# Fitting a minibinder to a gamma-glutamylcyclotransferase-like protein

How can one small protein complement a surface that mixes aromatic rings, charged side chains and exposed backbone? Nonpolar patches need covering, while polar groups that lose their water need new partners. That is the problem posed by this site on a gamma-glutamylcyclotransferase AIG2-like domain-containing protein from Bacillota. All structures and effects here are predicted, with no input from binding measurements.

Target sequence, possibly a single domain: MKKYYIAYGSNLNLEQMKMRCPDSKLIGTGMLNNYQLLFRSNNRHNAVATVEPCLGEKVPVGIFEISERDEKYLDIYEGFPNLYTKKHMTIHSQNIKDEAMVYVMNDGFDYGIPSQYYLNIIRQGYKDCHLDMKYLDNAVKEISEIVEEMEIKEKYPLGYKDIRP

Starting minibinder: EPEKYIPTVEGYKLVSYSAQKVKLEYTGEEVVGVVMTYENEKGEIKELVAFIFEEDLPTLEEQAKAKGAVYKESKKPVPQPPPQ

Folding the sequences together gives this model.
């Protein structure tokens, strides 16, 4: 049975996605409206992608057709249900109206910086899927600024504001 | 399909693979981690890592051997591929 999966991170990388999901096919691309691309982890310097509701923002995505066995493999890589959980969204096509699954990180993980290794996989995925790289670059810039502020506040907990080394 | 578990890497040939049991960090589930080693004509190496269910391992091994790859035991920890 055909199933649809929405990717926004390293699974946009077609080499990676084909290895993880042997039956998978990229069938389209689009935008996840009213969501923001963020990076979170228990390790502040090895964060991974998630999406969170954010009115007016959008996240480029790839839409894959996957098998039921592919989804079981995705669950392994995504640490489901402990790291990521699933949401279901309706996609519209000219001939079908189908649900698509997307992984969203569970609550309780803090903001963090993705590694260069991980980011390079995502960057290649944006190229593979012909997505606008500015969305990824902006998300990385934003998370970097957030984490920098967090680290400054931790170093100067009693009064850092506008203090610069 | 002869490439179901063994991706084609342009310009590279699969030369070897290793397989180890791996306990997943977030779920504790046990799977097989497979490290696939590819080599191009210049001798450059590329490694790809996959997690696979134990019952699927024989199929992966059949496909790897059909491509001429040899099994090479490894005791090095399997690198954990990132989630999405």
């Amino acid at each position: 049975m055909k199933k649809y999966y929405i990717a926004y991170g390293s699974n946009l990388n077609l080499e990676q996605m084909k290895m993880r999901c042997p039956d998978s096919k990229l069938i389209g691309t689009g935008m996840l409206n009213n969501y923001q691309l963020l990076f979170r982890s228990n390790n502040r310097h090895n964060a991974v992608a998630t999406v969170e509701p954010c009115l007016g923002e959008k996240v480029p995505v790839g839409i894959f057709e996957i098998s039921e066995r592919d989804e079981k493999y995705l669950d392994i890589y995504e640490g489901f249900p402990n790291l990521y959980t699933k949401k279901h969204m309706t996609i519209h096509s000219q001939n079908i109206k189908d649900e698509a699954m997307v992984y969203v990180m569970n609550d309780g993980f803090d903001y963090g910086i993705p590694s260069q290794y991980y980011l390079n996989i995502i960057r290649q995925g944006y190229k593979d899927c012909h997505l606008d790289m500015k969305y990824l670059d902006n998300a990385v810039k934003e998370i970097s600024e957030i984490v920098e502020e967090m680290e400054i506040k931790e170093k100067y907990p009693l009064g850092y504001k506008d203090i610069r080394p | 399909e002869p490439e179901k578990y063994i991706p084609t890497v342009e310009g590279y040939k699969l030369v070897s693979y290793s397989a180890q049991k791996v306990k997943l960090e977030y779920t504790g589930e046990e799977v097989v981690g497979v490290v696939m080693t590819y080599e191009n004509e210049k001798g450059e190496i590329k490694e790809l890592v996959a997690f696979i269910f134990e019952e699927d391992l024989p199929t992966l091994e059949e496909q790897a051997k059909a491509k001429g790859a040899v099994y090479k035991e490894s005791k090095k920890p399997v690198p954990q591929p990132p989630p999405q």

Every edit is in the binder, and each variant is built on, and compared with, the best design so far.

## p.Phe53Ala

Problem: What happens when the loop phenylalanine after the binder's third strand shrinks to alanine?

Solution: Predicted affinity is far lower. Phe53 lies against target Lys72, Tyr73 and Ile76, and its backbone hydrogen-bonds to Tyr73. With alanine, no reliable binding arrangement emerges. A methyl group probably cannot cover this helical patch.

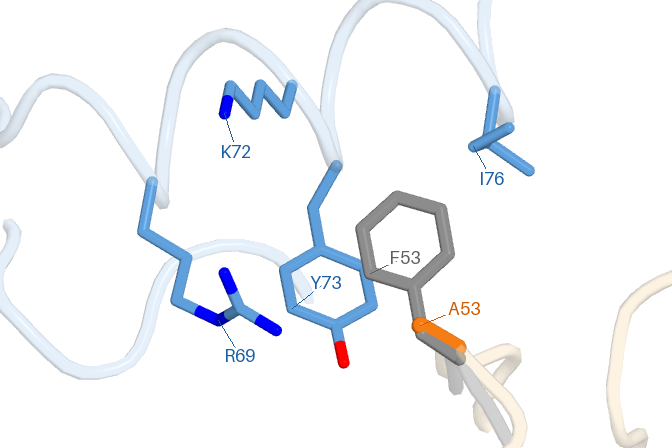
The p.Phe53Ala variant overlaid on the earlier pose, with the old side chain gray, the new one orange, and target Arg69, Lys72, Tyr73 and Ile76 blue. Throughout, dashed lines are the polar contacts of just the one model drawn; the discussion ignores those that don't recur across predictions.

## p.Lys4Asn, p.Glu29Asn, p.Phe53Ala and p.Asp56Glu

Problem: How does that alanine fare alongside polar edits near the N-terminus, in the second strand and in the helix?

Solution: The variant ranks far worse, again without a dependable pose. Originally, binder Lys4 touches target Pro22, while binder Asp56 bonds to target Arg69 and Tyr73. Since p.Phe53Ala alone does similar damage, the other edits cannot be judged.

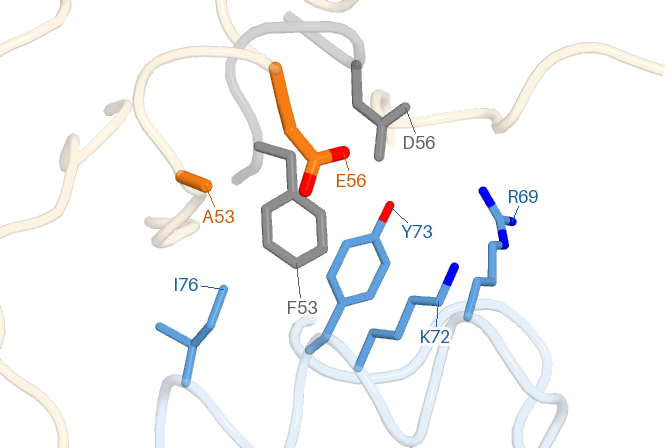
Edits p.Phe53Ala and p.Asp56Glu beside target Arg69, Lys72, Tyr73 and Ile76.

## p.Val49Gly, p.Phe51Leu, p.Glu55Pro and p.Pro83Ile

Problem: What follows from smaller third-strand residues, a helix proline and an isoleucine in the C-terminal tail?

Solution: This is a much poorer predicted binder. Binder positions 55 and 56 lose their salt bridges to target Arg69, and Leu51 no longer reaches target Ile76. Binder Ile83 gives up proline's contact with target Val48 and backbone bond to Ser10. Any of these could contribute.

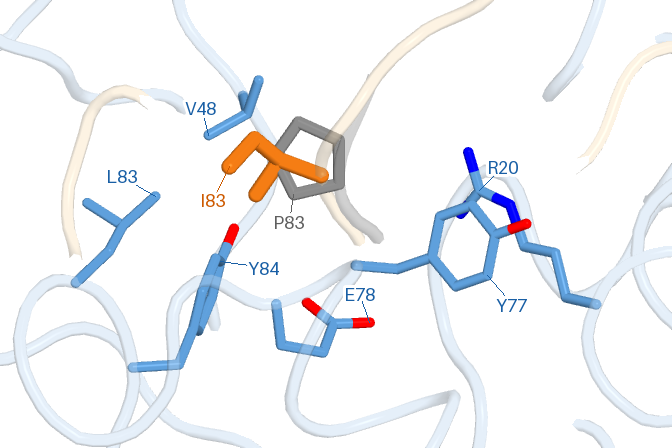
Edit p.Pro83Ile among target Val48, Glu78, Leu83 and Tyr84.

## p.Phe53Tyr

Problem: What does adding a hydroxyl to the ring at position 53 do?

Solution: Predicted affinity falls sharply. Phenylalanine's fit against target Lys72, Tyr73 and Ile76 gives way to an uncertain pose, leaving no trustworthy contacts to explain the drop.

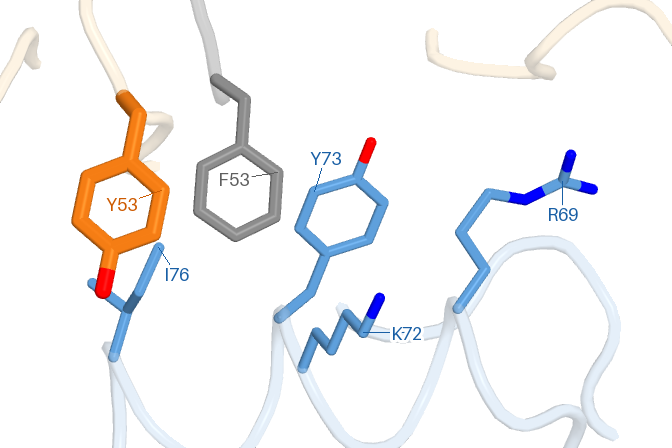
Edit p.Phe53Tyr beside target Lys72, Tyr73 and Ile76.

## p.Pro83His

Problem: How does histidine compare with the tail's last proline?

Solution: It ranks worse. Binder Pro83 nestles among target Val48, Glu78, Leu83 and Tyr84. Histidine adds a hydrogen bond to the backbone of target Tyr77 but loses Glu78 and Tyr84. Proline's compact, rigid ring seems to fit better.

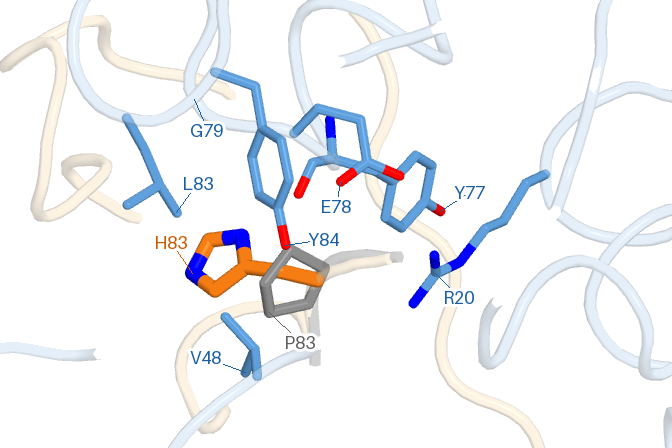
Edit p.Pro83His with target Val48, Tyr77, Glu78, Leu83 and Tyr84.

## p.Glu29Ile

Problem: What if a second-strand glutamate becomes hydrophobic?

Solution: The variant is a poorer predicted binder. Glu29 only grazes target Ile76, and isoleucine makes no lasting contact. Farther off, binder Phe51, Pro82 and Pro83 lose some packing, so the effect may be indirect.

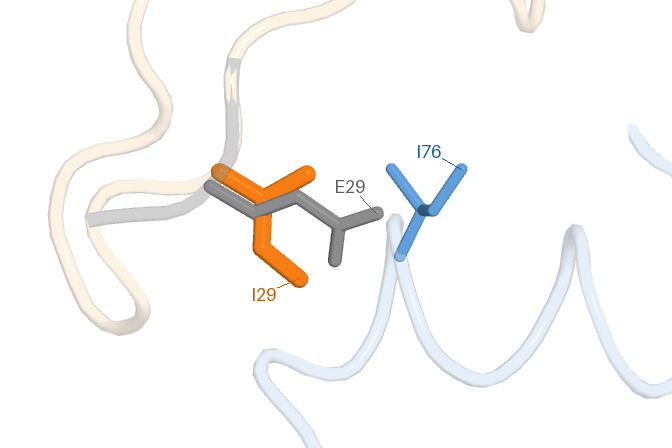
Edit p.Glu29Ile near target Ile76.

## p.Pro83Glu

Problem: How does the tail respond to a negative charge at position 83?

Solution: Predicted affinity is much lower. Glutamate keeps the backbone bond to target Ser10 but, like histidine, loses target Glu78 and Tyr84. A carboxylate near Glu78 may add repulsion to the loss of proline's shape.

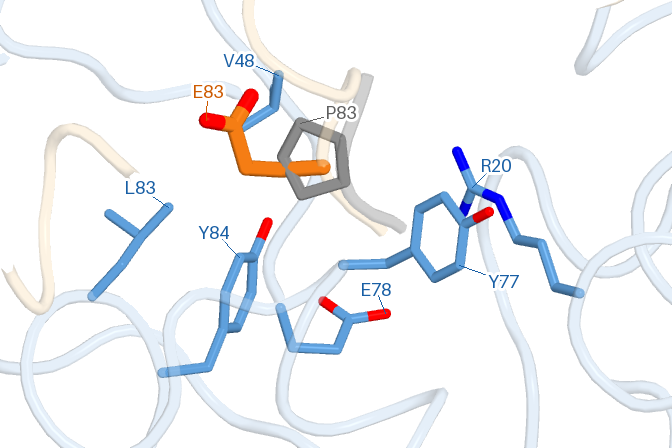
Edit p.Pro83Glu with target Val48, Glu78, Leu83 and Tyr84.

## p.Gln84Val

Problem: What comes of ending the chain with valine?

Solution: The design ranks worse. Binder Gln84 hydrogen-bonds to target Tyr5 and the backbone of Tyr8. Valine gains backbone bonding to target Ser10 and rests against Glu78 and Tyr84, but lacks an amide, probably leaving glutamine's polar partners unsatisfied.

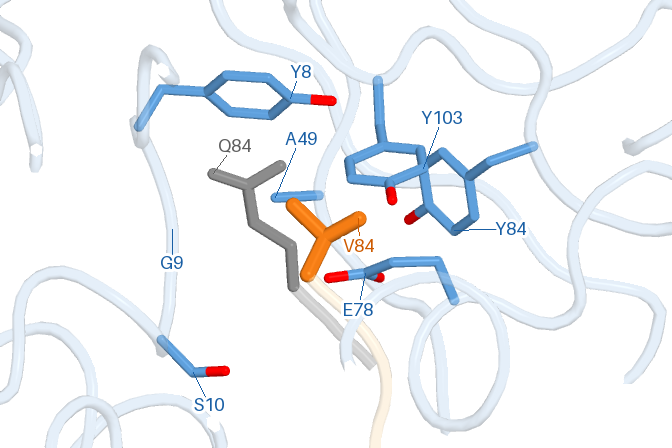
Edit p.Gln84Val among target Tyr8, Ser10, Glu78 and Tyr84.

## p.Tyr26His, p.Glu29Gln, p.Glu55Asp and p.Pro83Ile

Problem: How do modest loop, strand and helix edits combine with isoleucine in the tail?

Solution: Together they give a far poorer predicted binder. His26 loses tyrosine's contact with target Leu83, and the shorter Asp55 loses the salt bridge to target Arg69. Binder Ile83 retains only target Leu83 of proline's partners. No single cause can be isolated.

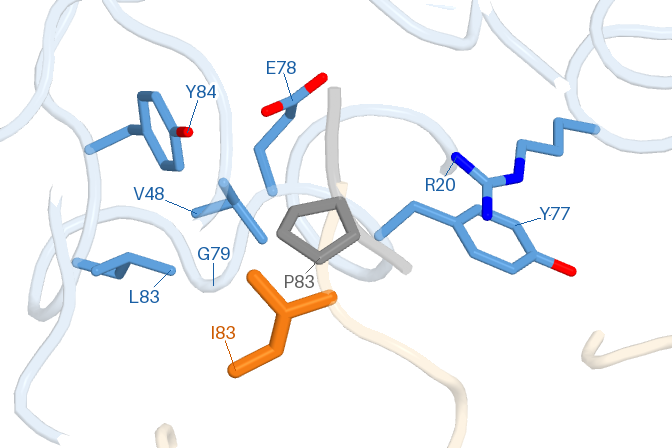
Edit p.Pro83Ile with target Val48, Glu78, Leu83 and Tyr84.

## p.Pro82Ile

Problem: What does isoleucine do one step earlier in the tail?

Solution: Predicted affinity is higher. Like proline, Ile82 bonds through its backbone to target Arg20 and touches Tyr118, but it also reaches Tyr117. Binder Gln84 gains contacts with target Gly9, Ser10 and Asn11. Broader aromatic coverage and a resettled tail plausibly outweigh contacts lost at binder Phe51 and Phe53. This becomes the best design so far, and Ile82 carries forward.

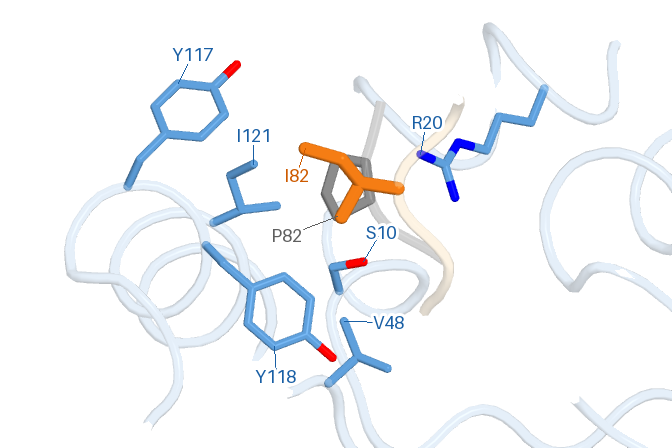
Edit p.Pro82Ile beside target Arg20, Tyr117 and Tyr118.

## p.Leu24Met, p.Val31Asp, p.Ala50Val and p.Pro83Asn

Problem: What results from editing each strand and placing asparagine in the tail?

Solution: The variant ranks far worse. Met24 loosens its contact with target Ile76, and Asp31 sets a charge against that nonpolar residue, although Val50 fits closer to target Met19. Binder Asn83 repeats histidine's trade, gaining target Tyr77's backbone but losing Glu78 and Tyr84. The cost may be shared.

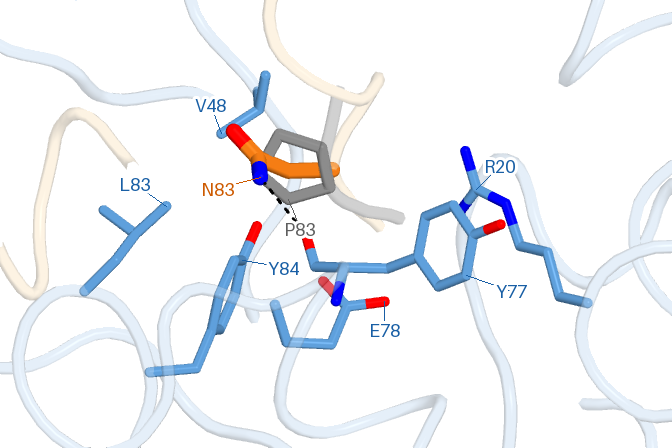
Edit p.Pro83Asn with target Val48, Tyr77, Glu78 and Tyr84.

## p.Thr27Ser, p.Val49Tyr, p.Phe53Leu and p.Pro83Leu

Problem: How do leucines at 53 and 83 fare with a loop serine and a strand tyrosine?

Solution: Predicted affinity drops steeply. Leu53 still covers target Lys72, Tyr73 and Ile76 but misses Arg69, which phenylalanine now reaches. Binder Ser27 loses target Gly79, and the binder's new Leu83 loses target Tyr84. Hydrophobicity alone apparently does not preserve the fit.

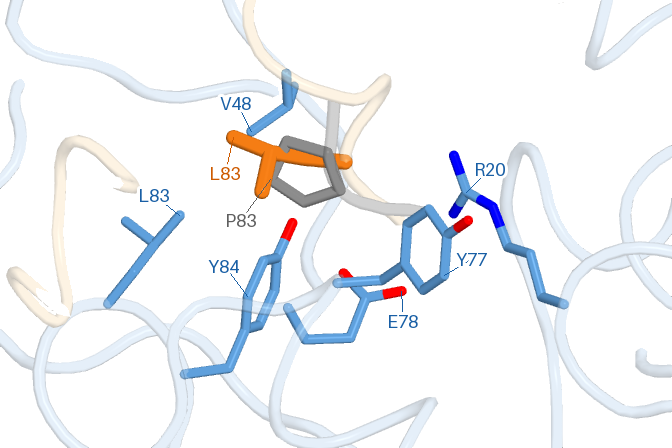
Edit p.Pro83Leu among target Val48, Glu78, Leu83 and Tyr84.

## p.Lys4Val, p.Tyr26Phe, p.Phe51Trp and p.Pro83Val

Problem: What about two aromatic swaps and a valine near each end?

Solution: This is a poorer predicted binder. Phe26 and Trp51 preserve their predecessors' contacts, but Val4 only brushes target Pro22. Binder Val83 loses target Glu78, and binder Gln84 sheds bonds to target Gly9 and Ser10. A shifted tail is one possible cause.

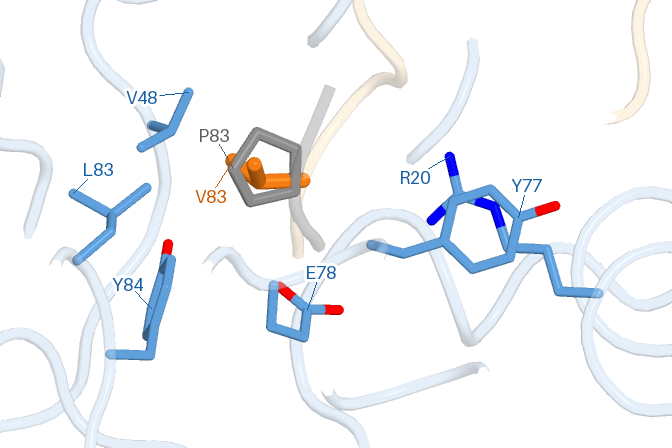
Edit p.Pro83Val among target Val48, Glu78, Leu83 and Tyr84.

## p.Leu24Val, p.Leu48Met, p.Ile52Val and p.Gln84Leu

Problem: What happens with nonpolar swaps in the strands and a terminal leucine?

Solution: Predicted affinity is far lower. Met48 gains packing against target Glu15 and Met19, while Val24 withdraws from target Ile76. Binder Leu84 forfeits hydrogen bonds to target Tyr5, Tyr8, Gly9 and Ser10. As with valine, nonpolar contact seems a poor substitute for the amide, though other edits may contribute.

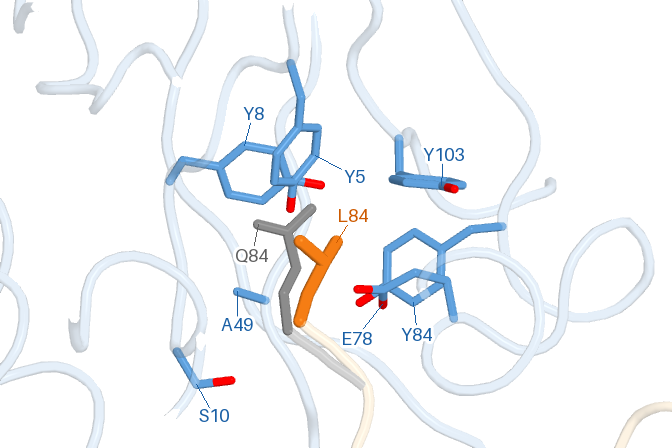
Edit p.Gln84Leu among target Tyr5, Tyr8, Ser10 and Tyr103.

## p.Val31Glu, p.Val49Ile, p.Glu55Asp and p.Gln84Tyr

Problem: How does a terminal tyrosine perform alongside strand and helix edits?

Solution: It ranks much worse. The binder's Tyr84 leans on target Glu78 and Tyr84, abandoning glutamine's bonds to target Tyr5, Tyr8 and Gly9. Binder Glu31 puts a charge against target Ile76, and binder Asp55 hardly reaches target Arg69. Each is a plausible liability.

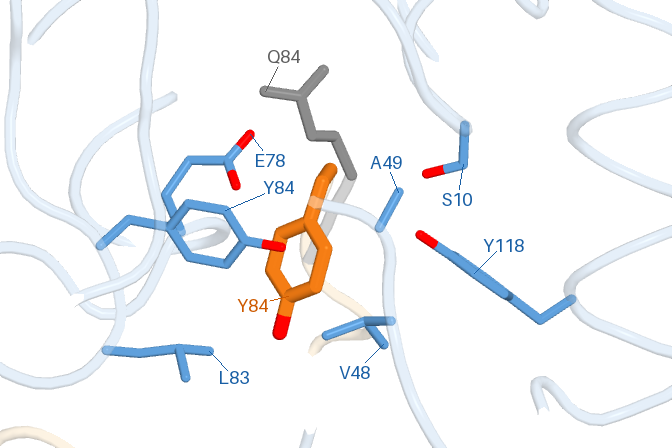
Edit p.Gln84Tyr with target Ser10, Glu78, Tyr84 and Tyr118.

## p.Thr8Lys, p.Phe53Tyr, p.Thr59Val and p.Leu60Arg

Problem: What does tyrosine at 53 do when joined by an N-terminal loop edit and two helix edits?

Solution: The result is a better predicted binder. Tyr53 keeps the ring against target Lys72, Tyr73 and Ile76, losing Arg69 but adding a hydrogen bond to Lys72's backbone. Binder Arg60 skims target Pro22 and Tyr73, while Lys8 and Val59 make no stable contact.

The new bond may help, but p.Phe53Tyr alone ranks far worse on the starting design, so its value seems to depend on context and no single edit earns the credit. All four carry forward in the best design so far.

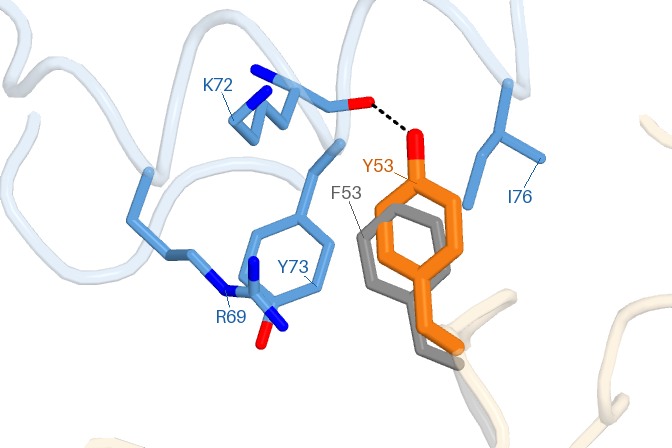
Edit p.Phe53Tyr beside target Arg69, Lys72, Tyr73 and Ile76.

## p.Tyr26Glu, p.Ala50Lys, p.Arg60Phe and p.Ile82Gln

Problem: What follows from polar residues in a loop, a strand and the tail, plus a helix phenylalanine?

Solution: Predicted affinity is lower. Glu26 trades target Phe109 for Gly79, Gln82 loses target Tyr117, and Phe60 has no regular partner. Binder Lys50 gains a bond to target Met19's backbone, but binder Lys4 loses its salt bridge to target Asp23. Reduced aromatic contact may be part of the cost.

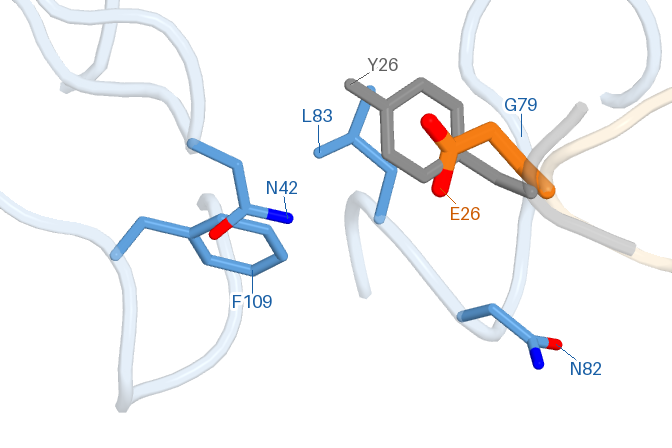
Edit p.Tyr26Glu with target Gly79, Asn82, Leu83 and Phe109.

## p.Lys8Glu, p.Ala50Pro, p.Arg60Leu and p.Ile82Gln

Problem: How does the same glutamine fare with a loop charge reversal, a strand proline and a helix leucine?

Solution: The variant ranks about the same, and the best design so far stays. Gln82 again loses target Tyr117, while binder Pro50 and Leu48 settle against target Met19. Binder Lys4 exchanges target Pro22 and Asp23 for Arg69. Gains may offset losses, and glutamine alone seems unlikely to explain the previous variant's decline.

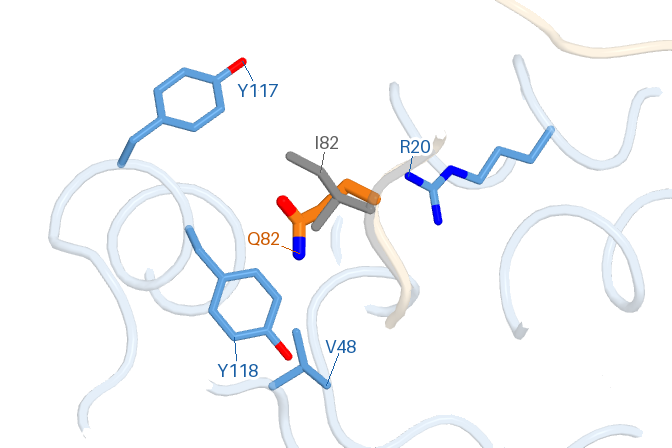
Edit p.Ile82Gln beside target Arg20, Tyr117 and Tyr118.

## The best design overall

The best design combines p.Pro82Ile with p.Thr8Lys, p.Phe53Tyr, p.Thr59Val and p.Leu60Arg. It ranks far better than the start, and its interface is predicted with confidence.

Final sequence: EPEKYIPKVEGYKLVSYSAQKVKLEYTGEEVVGVVMTYENEKGEIKELVAFIYEEDLPVREEQAKAKGAVYKESKKPVPQPIPQ

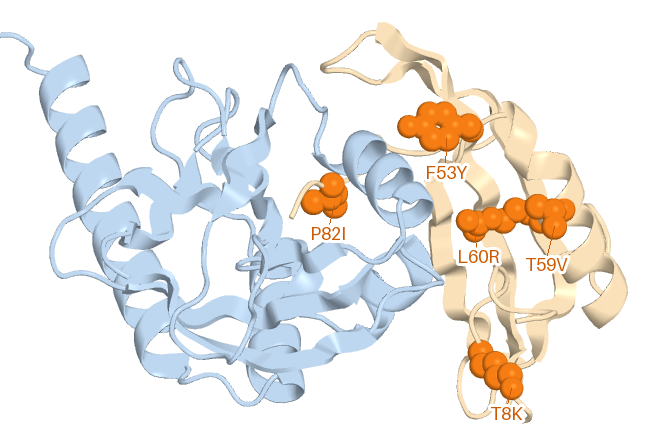
The whole complex, with the target pale blue, the binder pale orange and side chains that differ from the start as orange spheres.

## What this target wants

The predictions favor a closely fitted tail. Binder position 84 needs glutamine's amide for target Tyr5 and the Tyr8 backbone, and position 83 needs proline among target Val48, Glu78, Leu83 and Tyr84. Every variant replacing either ranks worse. Position 82 is more tolerant, with isoleucine improving on proline beside target Tyr117 and Tyr118.

Against target Lys72, Tyr73 and Ile76, the predictions favor an aromatic ring at binder position 53, with tyrosine succeeding only alongside other edits. Less certainly, because these edits come in groups, they favor nonpolar binder residues at 24 and 31 against target Ile76, a ring at 26 against target Leu83 and Phe109, and acids at 55 and 56 that can reach target Arg69.

They argue against shrinking position 53 to alanine, placing charge at 31 or 83, making 29 isoleucine, or trading the terminal amide for nonpolar contact.